# Designing an antibody Fv against a Synechococcus phycobilisome polypeptide

The target is a phycobilisome polypeptide from an unclassified Synechococcus: MQSKEIQKLCEQAQVCGLQHNHHIPEELRKRINIADTSKQQLCPDDVNQICRWSGTDPSAIAALQEAAEHLVNQTKTQLIKNHPELILPGGGLHPEQRAEACWRDCWNFLRVCIYAVASSCPHCTDDEGMKAVRALYAFMAVPMHGMNLALETLEELCKTRLDATSNRKEAECAQQAFQHMREQLNQTSMNSC

The starting Fv, numbered sequentially along each chain: VH: EVQLLESGGGLVQPGGSLRLSCAASGFNIFFIPMNWVRQAPGKGLEWVSSIASFDDTTYYADSVKGRFTISRDNSKNTLYLQMNSLRAEDTAVYYCAGNPSFSFAGVWGQGTTVTVSS VL: DIQMTQSPSSLSASVGDRVTITCRSSQRVEKYLNWYQQKPGKAPKLLIFVAFVLQSGVPSRFRGSGSETDFTLTISGLQPEDSATYYCQQDLTSPLTFGGGTKVEIK

All structures and binding outcomes here are computed, and none has been checked by experiment.

## Round 1: heavy-chain A52->L + light-chain F52->I

Heavy-chain A52 in CDR-H2 grazes target E100, and light-chain F52 in CDR-L2 packs against target I6. The variant should bind more tightly than the starting design, so it becomes the incumbent.

The leucine packs on E100, probably filling space that alanine leaves empty. The isoleucine lies against target F139, and its backbone hydrogen-bonds to target S3. Either substitution could explain the gain.

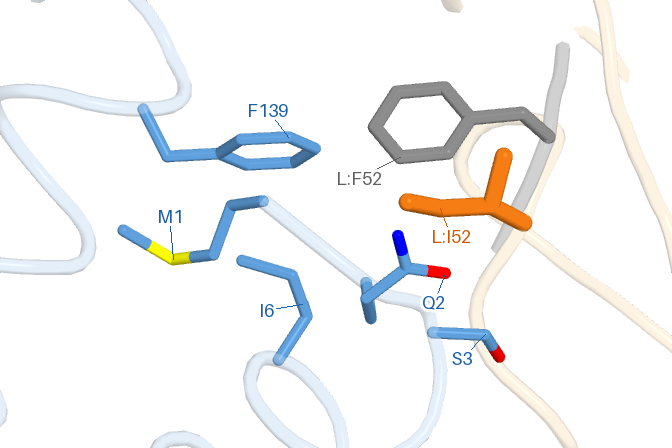
Light-chain F52->I near target S3, I6 and F139, with the old side chain gray, the new one orange and target residues blue. Here and below, any dashes link polar atoms that lie close in one sampled model; the discussion ignores those that don't recur across predictions.

## Round 2: heavy-chain F102->L + S103->D

In the incumbent, both CDR-H3 residues only brush target R104. Predicted affinity improves, and both substitutions carry forward.

L102 nestles against target C10 and M140, while D103 forms a salt bridge with R104. Hydrophobic packing and charge pairing plausibly outweigh any repulsion from nearby target D105.

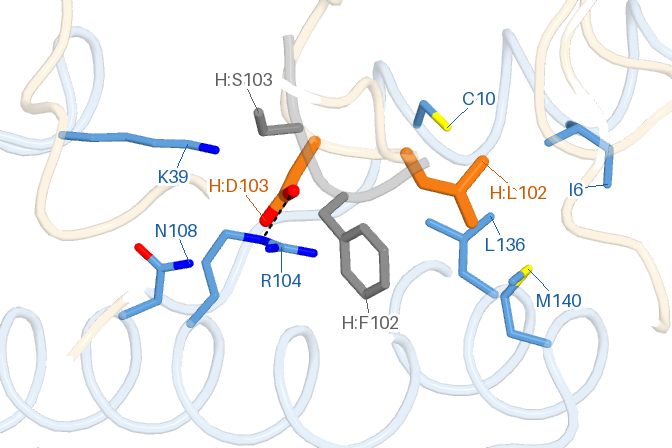
Heavy-chain F102->L + S103->D with target C10, R104 and M140, the old binder overlaid on the new pose.

## Round 3: heavy-chain F54->H + light-chain K31->Y

Heavy-chain F54 rests on target V72, W103, R104 and W107. Light-chain K31 packs on target F139 and hydrogen-bonds to its backbone. The modelled binder now engages the target less readily, so the incumbent stays.

H54 retains only V72 and W103, and Y31 packs without the hydrogen bond. A smaller, more polar ring may suit the tryptophan patch poorly, though either loss could matter.

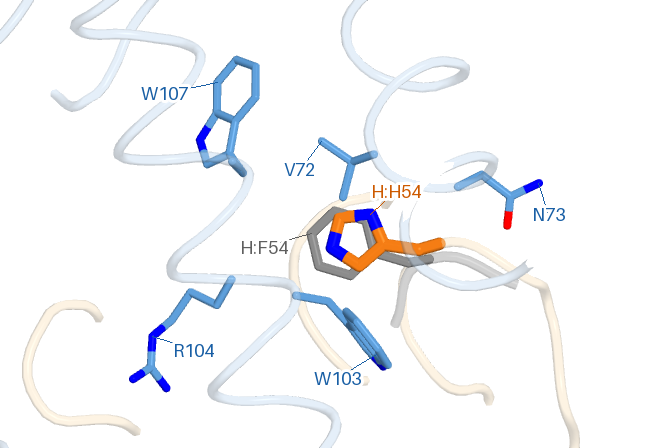
Heavy-chain F54->H beside target V72, W103, R104 and W107.

## Round 4: light-chain E30->Q + Y32->A

In CDR-L1, E30 forms a salt bridge with target R98, and Y32 leans on target Q97 and M140. The pair probably leaves predicted affinity unchanged and is not kept.

Q30 still hydrogen-bonds to R98, but A32 has no lasting contact. New hydrogen bonds elsewhere, to target Q97 and R104, may compensate.

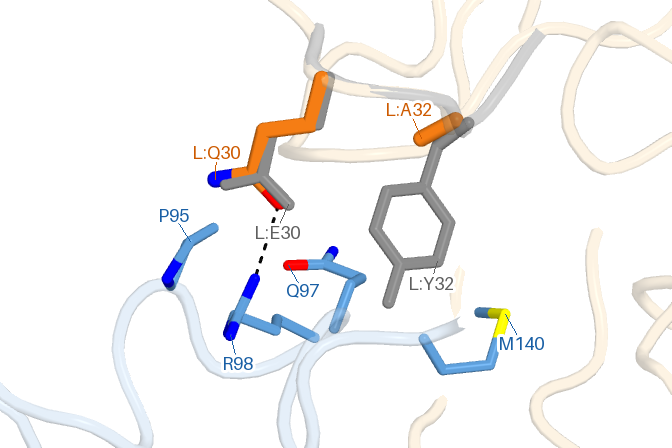
Light-chain E30->Q + Y32->A near target Q97, R98 and M140.

## Round 5: heavy-chain F31->T

This CDR-H1 phenylalanine contacts target E69 and W107. Swap in threonine and the design is predicted to be a stronger binder, making it the new incumbent.

T31 keeps only W107, but heavy-chain S53 gains a backbone hydrogen bond to target K76, and heavy-chain D103 bonds to target N108. Removing bulk may let the neighboring loops settle better.

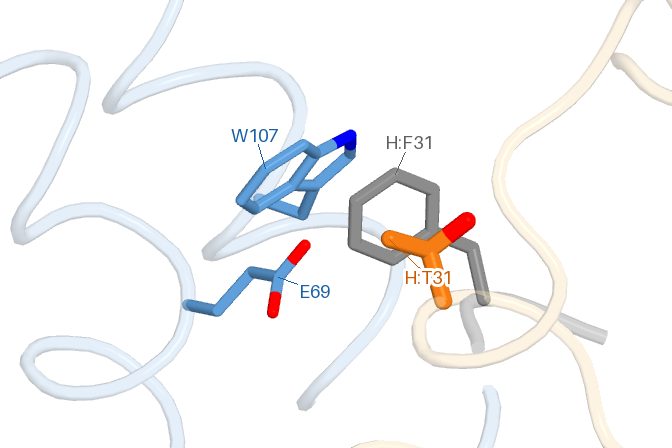
Heavy-chain F31->T with target E69 and W107.

## Round 6: heavy-chain S101->G

S101 makes only glancing contact with target R104. With glycine, the binder may well bind just as before in the model, so serine stays.

G101 is equally peripheral, suggesting that the hydroxyl contributes little at this stage.

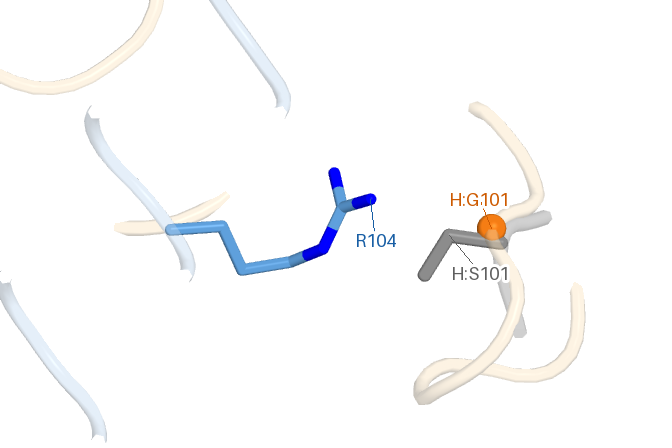
Heavy-chain S101->G beside target R104.

## Round 7: heavy-chain F30->L + D55->N

F30 packs against target E69, and D55 forms a salt bridge with target K76. This variant is expected to bind less tightly than the incumbent and is dropped.

L30 touches E69 and target W107. N55 stays against K76 without the charge pairing, and heavy-chain S53 loses its backbone bond to that lysine. Weaker bonding around K76 or the missing aromatic ring could be responsible.

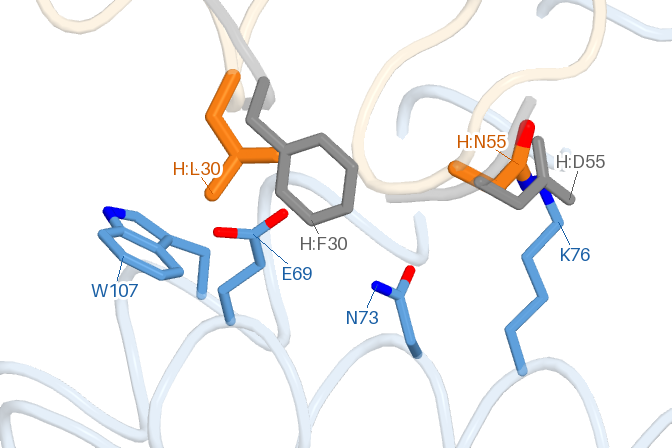
Heavy-chain F30->L + D55->N near target E69, K76 and W107.

## Round 8: heavy-chain P33->S + light-chain E30->G

Heavy-chain P33 sits against target E100, while light-chain E30 pairs with target R98. Computed affinity worsens, and neither substitution is retained.

S33 hardly reaches E100, G30 loses R98, and heavy-chain S53 loses backbone bonds to target K76 and E100. Unlike glutamine in round 4, glycine offers R98 no side-chain partner, which may contribute.

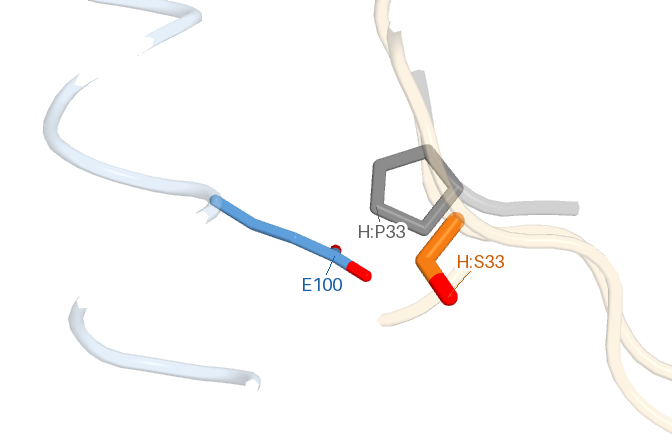
Heavy-chain P33->S next to target E100.

## Round 9: heavy-chain D55->G + light-chain L92->A

Heavy-chain D55 holds its salt bridge to target K76. Light-chain L92 in CDR-L3 packs on target P95 and bonds backbone to backbone with target Q97. The binder is now predicted to bind more readily and takes over as incumbent.

G55 gives up the salt bridge, but the backbone of heavy-chain F54 now bonds to K76. A92 keeps leucine's contacts and adds a backbone bond to target E96. Smaller residues may allow closer main-chain approach. The salt bridge is evidently dispensable here, so charge loss alone may not explain round 7.

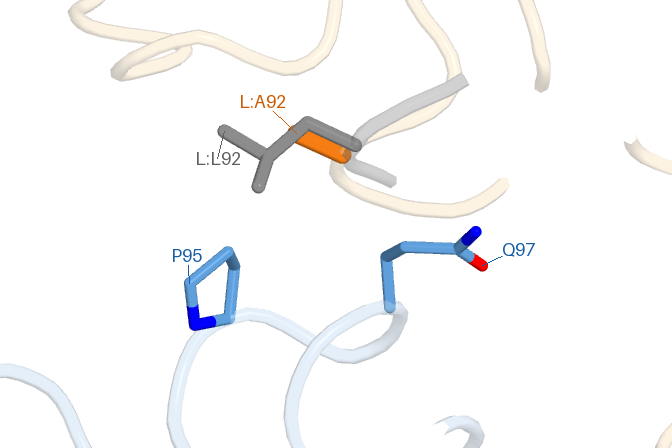
Light-chain L92->A with target P95 and Q97.

## Round 10: heavy-chain P33->A + light-chain S94->A

Heavy-chain P33 packs on target E100, and light-chain S94 bonds to target E96 through both backbone and side chain. Per the model, the pair probably does not alter affinity, so the incumbent stands.

Both alanines largely lose these contacts, perhaps offset by a new backbone bond from heavy-chain P100 to target Q97. Losing P33 is tolerated here, which hints that E30->G mattered in round 8.

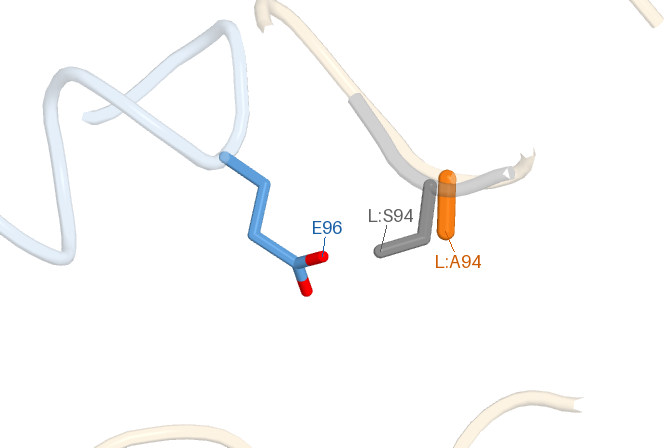
Light-chain S94->A beside target E96.

## Round 11: light-chain T93->S

T93 just skims target E96. With serine swapped in, predicted binding ends up matching the incumbent's, and threonine is kept.

S93 only grazes target P95 and E96, so the missing methyl group probably has little to do.

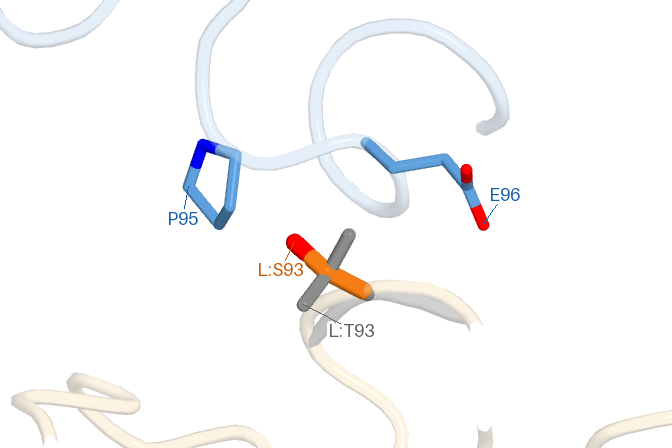
Light-chain T93->S near target P95 and E96.

## Round 12: heavy-chain N28->D + light-chain T93->V

Heavy-chain N28 lies at the fringe of target W107, and light-chain T93 at that of target E96. The modelled variant may well bind as avidly as before, and it is not adopted.

D28 remains marginal, while V93 packs on E96. A nonpolar contact with an acidic residue probably offers little.

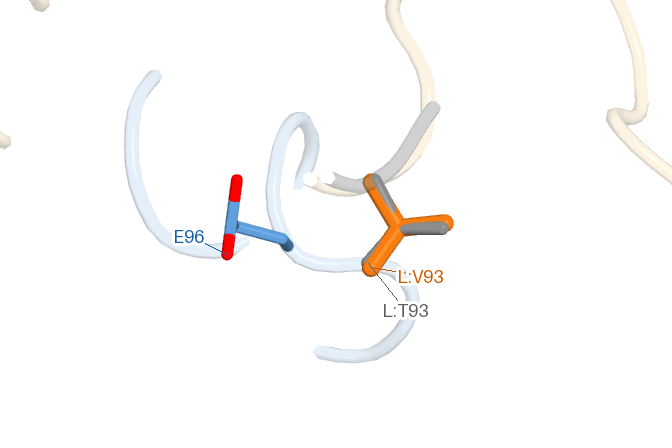
Light-chain T93->V with target E96.

## Round 13: heavy-chain S101->R + L102->I

S101 now hydrogen-bonds to target R104, and L102 packs among target C10, L136, F139 and M140. The variant should bind about as well as the incumbent, which remains in place.

R101 lies against R104 despite their like charges, and heavy-chain T31 takes up a hydrogen bond to it. I102 loses only F139, likely preserving enough hydrophobic contact.

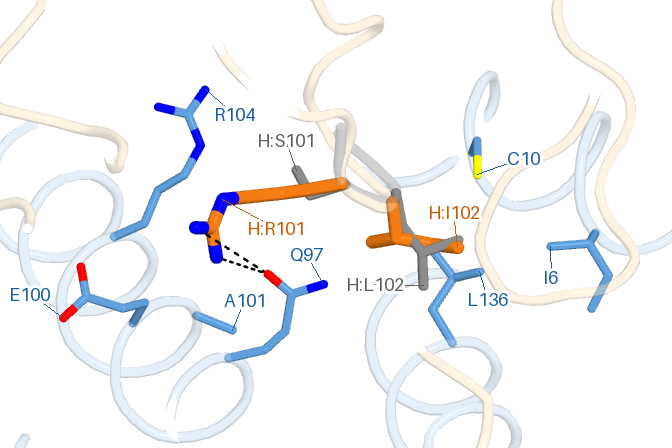
Heavy-chain S101->R + L102->I among target C10, R104 and L136.

## Round 14: heavy-chain P100->A + light-chain V53->S

Heavy-chain P100 brushes target Q97, and light-chain V53 packs against target I6 and F139. Predicted affinity is maintained, with no change of incumbent.

S53 gives up the valine's packing, while A100 gains a backbone bond to Q97. Along with extra heavy-chain packing on target R104, these effects may cancel.

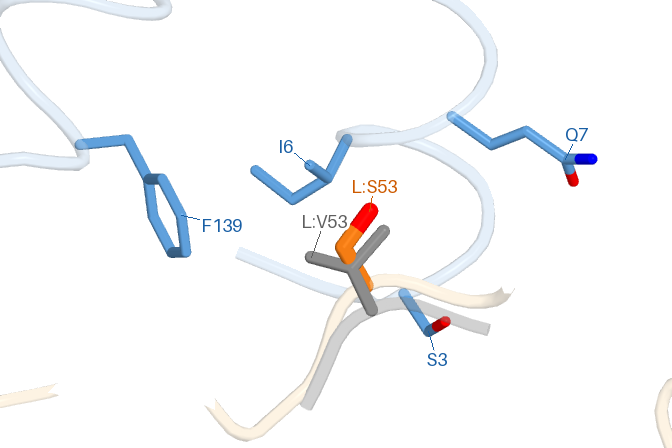
Light-chain V53->S near target S3, I6, Q7 and F139.

## Round 15: heavy-chain T31->L + L102->F

T31 touches target W107, and L102 occupies the target's C10, L136, F139 and M140 patch. The binder is computed to bind as before, so the pair is set aside.

L31 keeps W107, and F102 covers the same patch plus target I6. Phenylalanine's fit here suggests that D103 may have supplied much of the round 2 gain, though it was never tested alone.

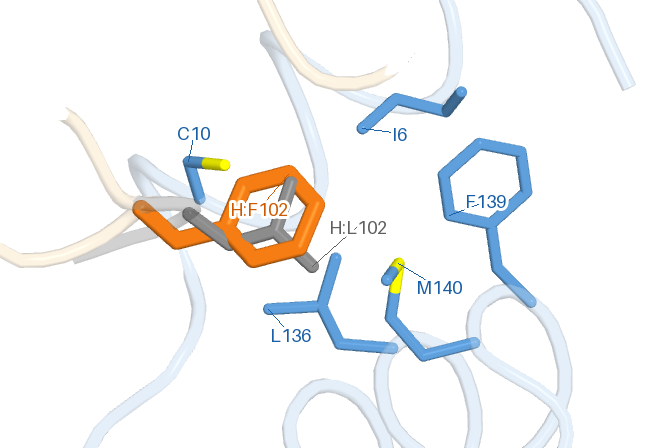
Heavy-chain L102->F amid target I6, C10, L136, F139 and M140.

## Round 16: heavy-chain I32->L

I32 scarcely contacts target R104. The model indicates that leucine probably leaves affinity unaltered, and isoleucine stays.

L32 is just as remote, as might be expected of an isomer. A new backbone bond from heavy-chain T31 to R104 brings no evident benefit.

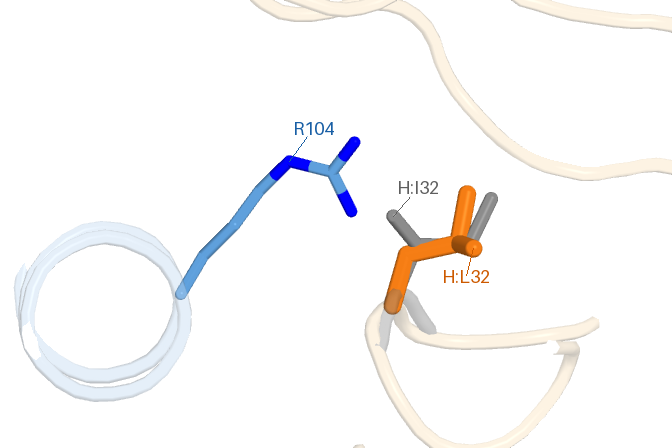
Heavy-chain I32->L beside target R104.

## The best design and what the target wants

The round 9 design is the best overall, with a confidently modelled interface and far better predicted binding than the start. It carries heavy-chain F31->T + A52->L + D55->G + F102->L + S103->D and light-chain F52->I + L92->A.

Its sequence is: VH: EVQLLESGGGLVQPGGSLRLSCAASGFNIFTIPMNWVRQAPGKGLEWVSSILSFGDTTYYADSVKGRFTISRDNSKNTLYLQMNSLRAEDTAVYYCAGNPSLDFAGVWGQGTTVTVSS VL: DIQMTQSPSSLSASVGDRVTITCRSSQRVEKYLNWYQQKPGKAPKLLIFVAIVLQSGVPSRFRGSGSETDFTLTISGLQPEDSATYYCQQDATSPLTFGGGTKVEIK

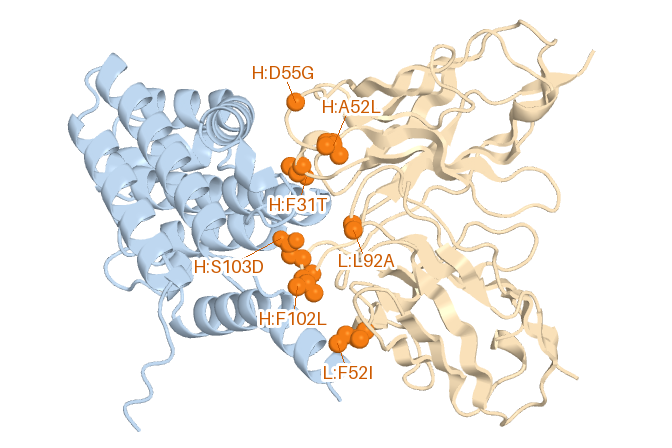
The final complex, with the target pale blue, the binder pale orange and side chains that differ from the start as orange spheres.

The predictions favor covering two hydrophobic patches. Target V72, W103 and W107 take heavy-chain F54, flanked by F30 and T31, with threonine preferred to phenylalanine at 31. Target C10, L136, F139 and M140 accept leucine, isoleucine or phenylalanine at heavy-chain 102, with light-chain V50 and I52 packing alongside.

Around these patches, they favor acidic heavy-chain D103 facing target R104, glutamate or glutamine at light-chain 30 facing target R98, and heavy-chain L52 against target E100. Small residues at heavy-chain 55 and light-chain 92 appear to make room for backbone bonds to target K76 and E96.

The combinations to avoid are heavy-chain H54 with light-chain Y31, heavy-chain L30 with N55, and heavy-chain S33 with light-chain G30. Each lowers predicted affinity, although none of these substitutions was tested alone.